The starting design is an 85-residue helical minibinder, and its target is a cupin type-2 domain-containing protein.

Target: MSTSITNDFETRRYRLADVAKKGDVATRTPIYSTDSTSGVVWVLKPGQEIKPHGHAKADDIWICIQGEGVFYPTPNEQRPITKGDIIVSAKGMCHGMKNTGTEDFIFVGILAPVPADYFPIEG

Starting design: QSVIKMINELQKEMSGELLTIVGPEDDEGFERRIQQFSPEQRELLRRLRKLMQKAITEDDTPKFKKDMAETIEEVRKAFKGLGLV

Computed backbone of the complex, before any changes:
């Protein structure tokens, strides 16, 4: 059940261990929503992928928490990414990734502003 | 026809407005935005939204293509005359 964000501190705090879920495909789990932004956590098992896509009306900020992988700055390019990276995909910029490591890849994604569109990008 | 191409065709038909309403992020905002529609339209938008989210993580299986094509056709019918289609 989602809890409304209020001035009560406990409605404002989330723990990744409680929120993050994984599955048979790259798995996105909502963390929070406001009128301005939304946040999600993604977990990718080794070999799982988020295909190249973009948002014409929003920035997408990825904060990499765990693991190693490759990021797609275009549908035909791969760049190594790892724990500690912060990746900003401004409006319309291609982004995606594949977990090329041996442990789960975990990142927090923030979309700003909301609402935002979504466009898959073919190679 | 690939799922990506089906989404891009719907985007062109709707000038992007409906696809912004069903964007893959902001679950609470999505539920607020759809309250303007009928219960049947809301369920259809929820279904479309889930399929769009799957499009970036799943392969184009025959079942997935069929589910997307059917949902898009229902969207076209349900939103005809609203200026969104």
């Amino acid at each position: 059940m989602s809890t409304s964000i209020t001035n009560d501190f406990e409605t404002r705090r989330y723990r990744l261990a409680d929120v993050a879920k994984k599955g048979d495909v790259a798995t996105r789990t909502p963390i929070y929503s406001t009128d301005s932004t939304s946040g999600v956590v993604w977990v990718l098992k080794p070999g799982q992928e988020i295909k190249p896509h973009g948002h014409a009306k929003a920035d997408d900020i990825w904060i990499c928490i765990q693991g190693e992988g490759v990021f797609y700055p275009t549908p035909n390019e791969q760049r190594p990414i790892t724990k500690g990276d912060i990746i900003v995909s401004a409006k319309g910029m291609c982004h995606g990734m594949k977990n090329t490591g041996t442990e789960d890849f975990i990142f927090v994604g923030i979309l700003a502003p909301v609402p935002a569109d979504y466009f898959p990008i073919e190679g | 026809q690939s799922v990506i191409k089906m989404i891009n065709e719907l985007q062109k038909e709707m000038s992007g407005e409906l696809l912004t309403i069903v964007g893959p992020e902001d679950d609470e905002g999505f539920e607020r935005r759809i309250q303007q529609f009928s219960p049947e339209q809301r369920e259809l938008l929820r279904r479309l939204r889930k399929l769009m989210q799957k499009a970036i993580t799943e392969d184009d299986t025959p079942k997935f293509k069929k589910d997307m094509a059917e949902t898009i056709e229902e969207v076209r019918k349900a939103f005809k005359g609203l200026g969104l289609v």

The binder's helix 1 lies against target P120 and E122, while helix 2 and the following loop reach target K57, P115, Y118 and R28. Helix 4 covers target V25, A26, W42, H53 and Y118, and just beyond it binder D59 forms a salt bridge with target K51.

All structures and binding effects here come from computation, not experiment. Each trial mutates the template, meaning the best design so far.

## Trial 1: I4A

How does I4A alter the way the binder recognises the target? Predicted recognition improves, and I4A enters the template. In helix 1, alanine rests against target P120 and E122 just as isoleucine did, which suggests that a small side chain fits this loop more comfortably.

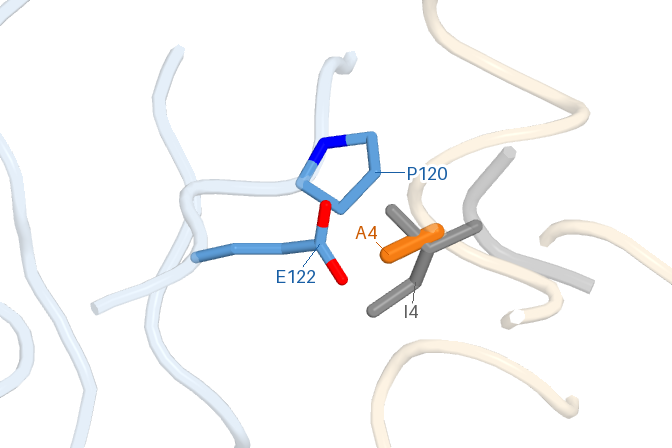
I4A beside target P120 and E122, with the old side chain gray, the new one orange and target residues blue. Here and below, any dashes link polar atoms that lie close in one sampled model; the text goes by what most predictions agree on, which may be fewer bonds.

## Trial 2: N8Q and R33M

Would N8Q with R33M be considered affinity-maturing? No, predicted affinity erodes sharply. In helix 1, Q8 keeps the hydrogen bond to target P120's backbone but no longer nestles against that residue. In helix 3, M33 loses arginine's contact with target P115. Either mutation could be responsible.

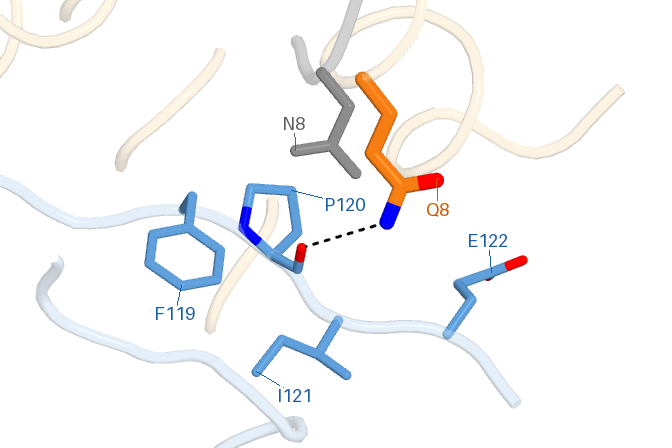
N8Q beside target F119, P120, I121 and E122.

## Trial 3: I56V

Is the I56V variant a stronger or weaker binder than the template? Neither; it is predicted to be on par, so I56 stays. Valine preserves this helix 4 position's backbone hydrogen bond with target K51 and its contact with Y118, so isoleucine's extra carbon seems dispensable.

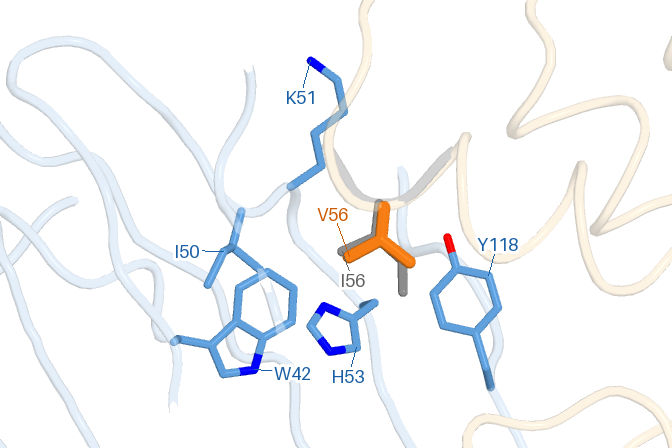
I56V among target W42, K51, H53 and Y118.

## Trial 4: R33Q

Would R33Q make the binder better? Probably not; it looks worse in the prediction. Glutamine has no stable target contact, and binder T20 also slips off target P115. Arginine's long reach from helix 3 to that proline may help seat this region.

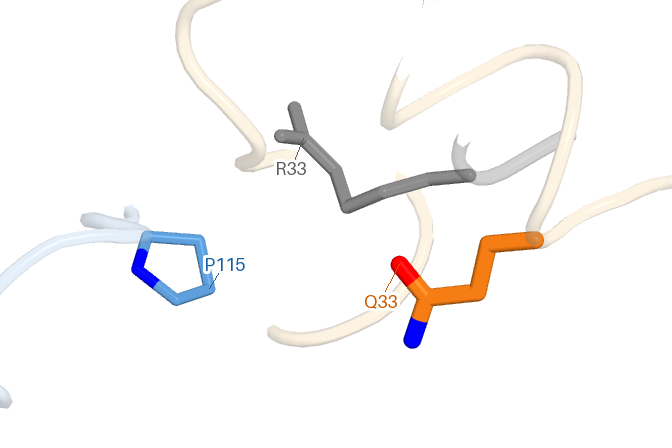
R33Q near target P115.

## Trial 5: E25D

True or false: would E25D outperform the template in binding the target? False; the two are predicted to tie, and E25 stays. The shorter loop residue gives up a hydrogen bond to target A116's backbone but touches V114 as well as P115. Keeping the negative charge may be what matters.

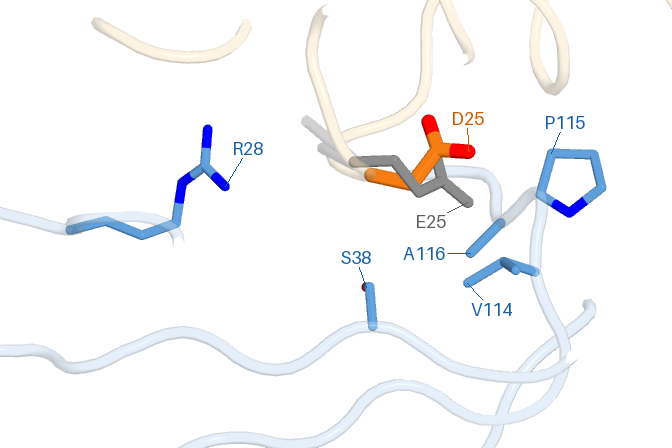
E25D near target R28, V114, P115 and A116.

## Trial 6: T20W

Would T20W be expected to raise or lower binding? Neither; it would likely leave binding unchanged, so T20 remains. In helix 2, tryptophan still meets target P115 but lacks threonine's hydrogen bond to target K57. The site appears to tolerate bulk without rewarding it.

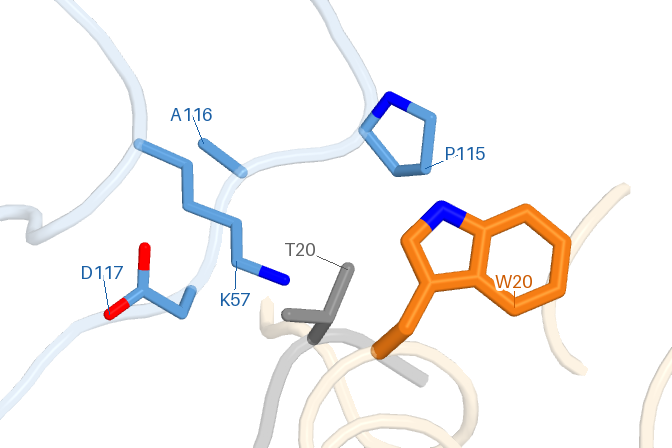
T20W beside target K57 and P115.

## Trial 7: A4K

How does A4K alter recognition of the target? Predicted recognition worsens. Lysine keeps the contacts with target P120 and E122 and extends to target K51. Bringing like charges together may be costly, or the long chain may simply crowd a site where alanine also beats isoleucine.

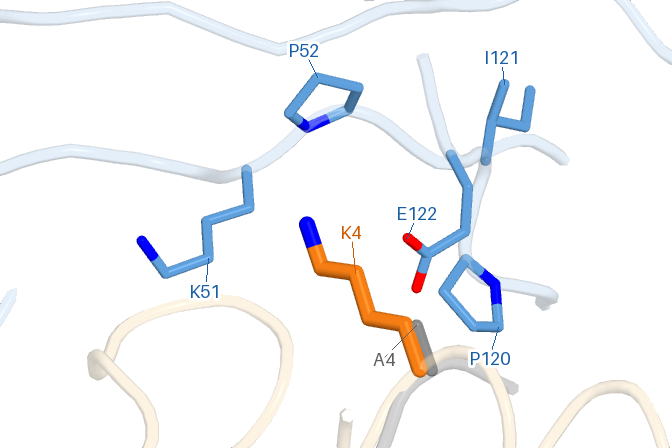
A4K beside target K51, P120 and E122.

## Trial 8: A4M and E25Q

Would A4M with E25Q mature affinity? No, computed affinity falls steeply. M4 stretches to target K51, as lysine did. Q25 loses its charge and its contact with target P115, and the salt bridge from binder D59 to target K51 disappears. Bulk at position 4 and neutrality at 25 are both plausible causes.

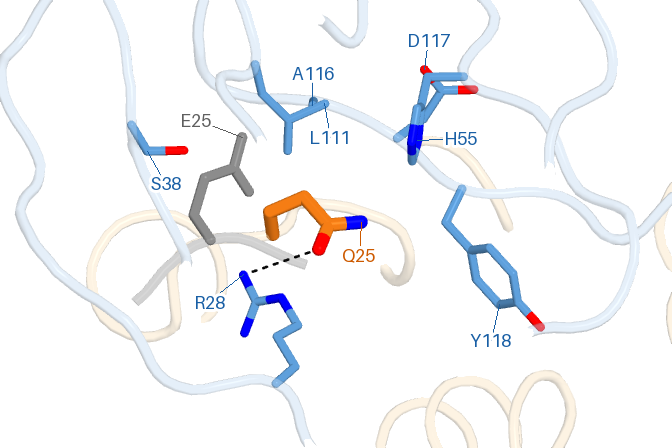
E25Q near target R28, A116 and Y118.

## Trial 9: L19V and E25M

Is the variant with L19V and E25M stronger or weaker than the template? Weaker, by prediction. In helix 2, V19 settles against target D117, which leucine only grazed. M25 shifts from target P115 to R28 and Y118, while binder P24 loses its backbone hydrogen bond to R28. The loop may sit less well, though neither mutation is isolated.

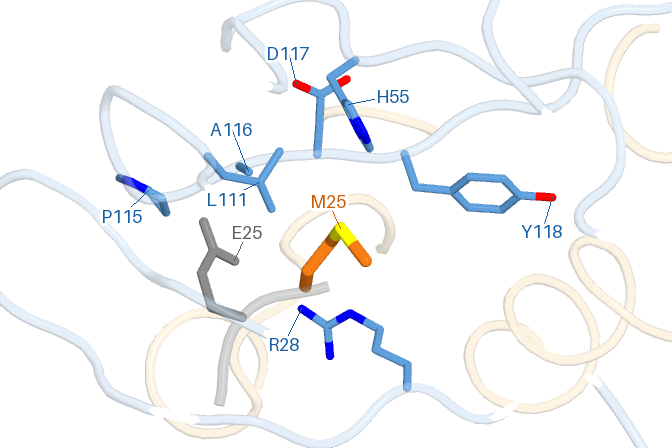
E25M among target R28, P115, A116 and Y118.

## Trial 10: R33M and D59V

Would R33M with D59V make the binder better? Probably not; the prediction looks far worse. The mutations remove the arginine that meets target P115 and the loop aspartate that pairs with target K51. The variant cannot be placed reliably on the target, so its new contacts are unknown.

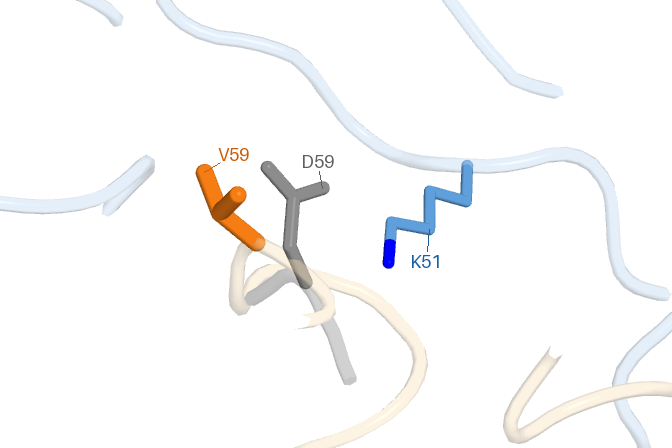
D59V with target K51.

## Trial 11: E58T

True or false: would E58T bind better than the template? False; a tie is predicted, and E58 stays. Glutamate leans on target V25 from the loop after helix 4, whereas threonine only brushes V25 and K51. New backbone hydrogen bonds from binder M52 and Q53 to target Y118 may compensate.

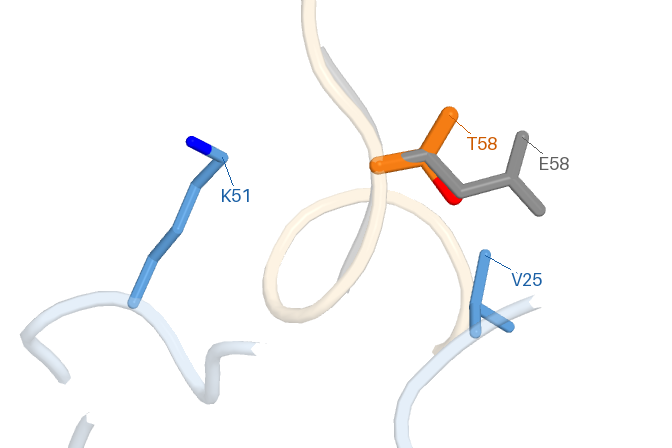
E58T near target V25 and K51.

## Trial 12: M52W

Would M52W be expected to raise or lower binding? Lower it, most likely. In helix 4, tryptophan keeps methionine's contact with target Y118 and adds a hydrogen bond to its backbone. However, binder T20 leaves target P115, and binder P24 and D26 lose hydrogen bonds to target R28 and S33. The rigid ring may unsettle the wider fit.

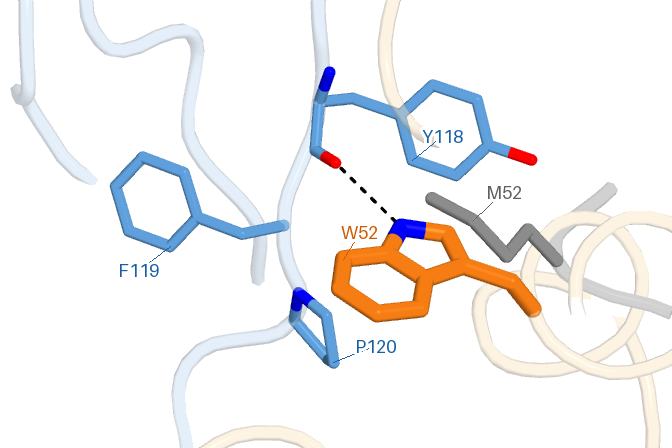
M52W beside target Y118, F119 and P120.

## Trial 13: G16D

How does G16D alter the way the binder recognises the target? Modelled recognition improves, and G16D joins I4A in the template. Glycine in helix 2 has no lasting target contact, while aspartate just reaches target K57, so attraction between opposite charges may help. Binder Q11 also gains contact with target F119, and binder T20 with target A116.

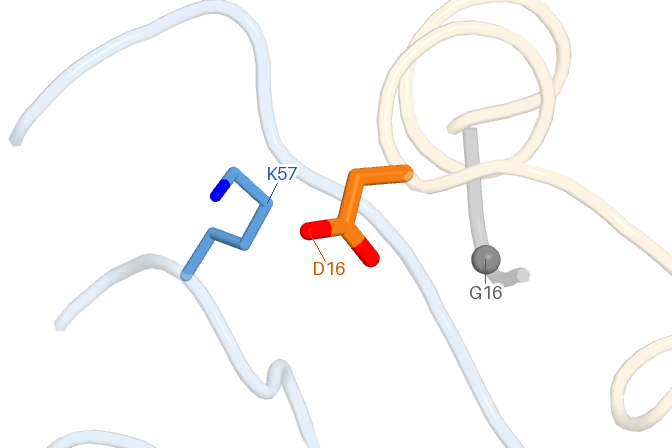
G16D near target K57.

## Trial 14: E25R

Would E25R be considered an affinity-maturing mutation? No, it erodes predicted affinity. In the current template, E25 lies against target L111 and P115. Arginine instead meets target Y118 and R28, and binder P24 loses its backbone hydrogen bond to R28. Repulsion between the arginines is a likely contributor.

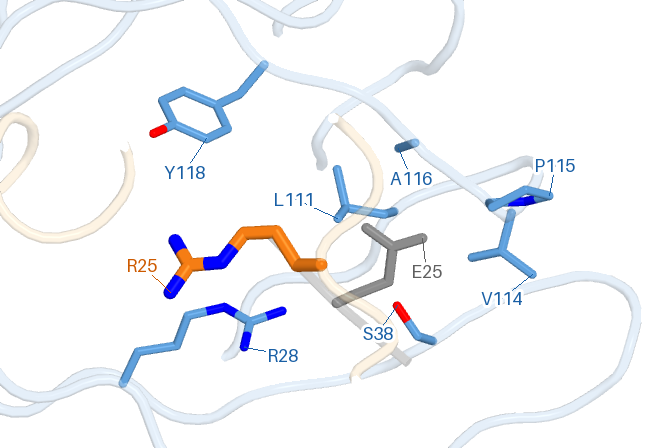
E25R among target R28, L111, P115 and Y118.

## Trial 15: P24D

Is P24D a stronger or weaker binder than the template? Neither; it is computed to be about level, so P24 remains. Aspartate gives up proline's contacts with target R28 and Y118 and merely skims P115 and A116. Neighbouring binder E25 takes over the backbone hydrogen bond to R28, perhaps offsetting the loss.

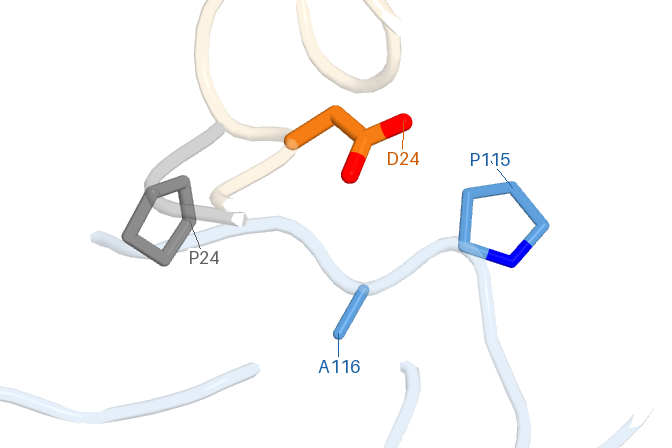
P24D near target P115 and A116, with the old binder laid onto the new pose.

## Trial 16: Q11W

Would Q11W make the binder better? Probably not; its predicted binding looks worse. In helix 1, tryptophan retains the hydrogen bond to target Y118's backbone but loses glutamine's contact with F119. Binder T20 also parts from target P115 and A116, suggesting that the ring disturbs the fit along this loop.

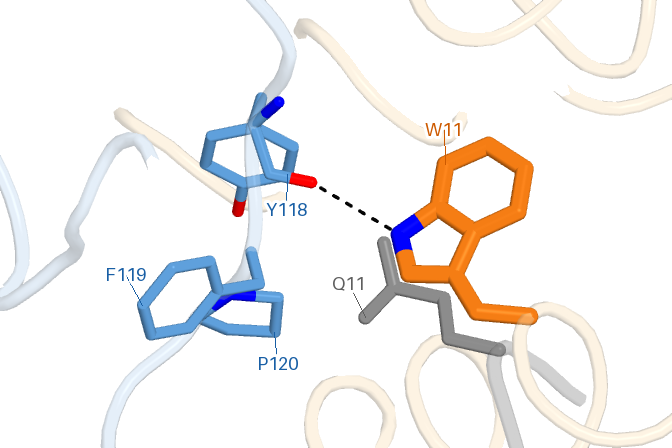
Q11W beside target Y118, F119 and P120.

## Trial 17: G23M and D59P

True or false: would G23M with D59P outperform the template? False; it is predicted to underperform badly. In the loop after helix 2, M23 makes only glancing contact with target A116 through F119, adding little to glycine. P59 loses the salt bridge to target K51. Both mutations also restrict backbone freedom, and their effects cannot be separated.

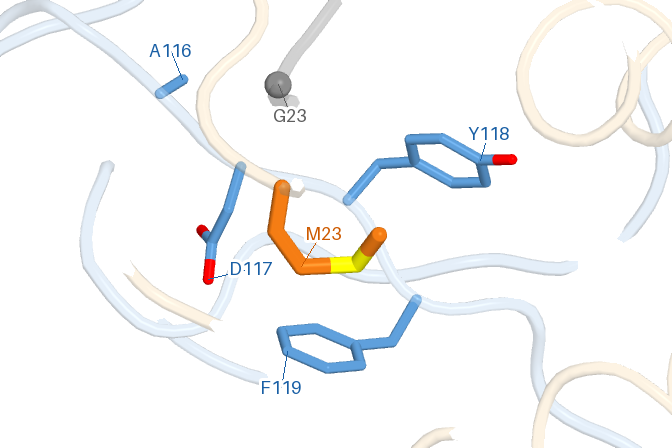
G23M near target A116, D117, Y118 and F119.

## Trial 18: I56M and T57V

Would I56M with T57V be expected to raise or lower binding? Raise it, most likely, and both enter the template. In helix 4, M56 keeps the links to target K51 and Y118 and adds W42 and H53. V57 covers target V25, A26 and W42 as threonine did, with a methyl replacing the hydroxyl. Better nonpolar packing is plausible, but neither mutation can take sole credit.

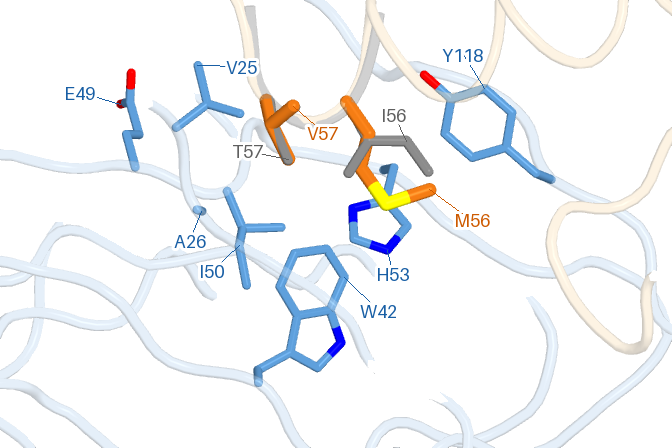
I56M and T57V among target V25, A26, W42, H53 and Y118.

## Trial 19: R33F and V57M

How do R33F and V57M together alter recognition? Predicted recognition worsens greatly, and the template stands. F33 loses arginine's contact with target P115, while M57 keeps target V25 and W42 but leaves A26. The first loss echoes R33Q, though methionine may also fit less snugly than valine.

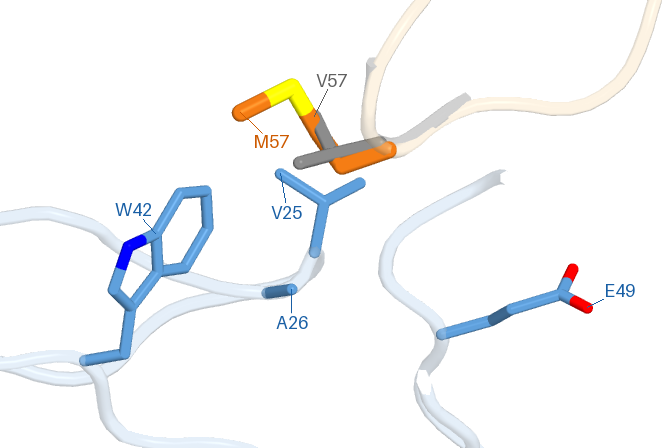
V57M beside target V25, A26 and W42.

## What this target wants

The best design carries I4A, G16D, I56M and T57V. It is predicted to bind far better than the start, with a confidently modelled interface.

Final design: QSVAKMINELQKEMSDELLTIVGPEDDEGFERRIQQFSPEQRELLRRLRKLMQKAMVEDDTPKFKKDMAETIEEVRKAFKGLGLV

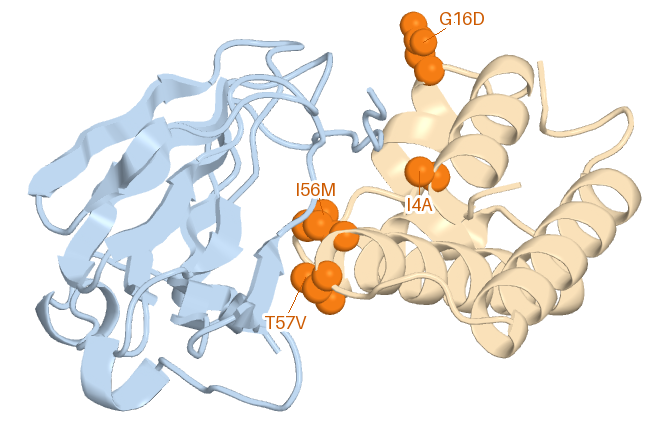
The final complex, with the target pale blue, the binder pale orange and side chains that differ from the start as orange spheres.

The predictions favor nonpolar side chains on helix 4: M52 against target Y118, and M56 with V57 around target W42. Along the target loop from P115 to E122, they favor a small residue at binder position 4, glutamine at 11 and arginine at 33.

They also favor acidic residues facing the target's positive charges. In the final model, binder D16, E25 and D59 form salt bridges with target K57, R28 and K51 respectively, although D59 is only ever changed alongside another position.

Binder positions 20, 24 and 58 tolerate the replacements tried. The predictions discourage lysine at 4, arginine at 25, tryptophan at 11 or 52, and giving up R33.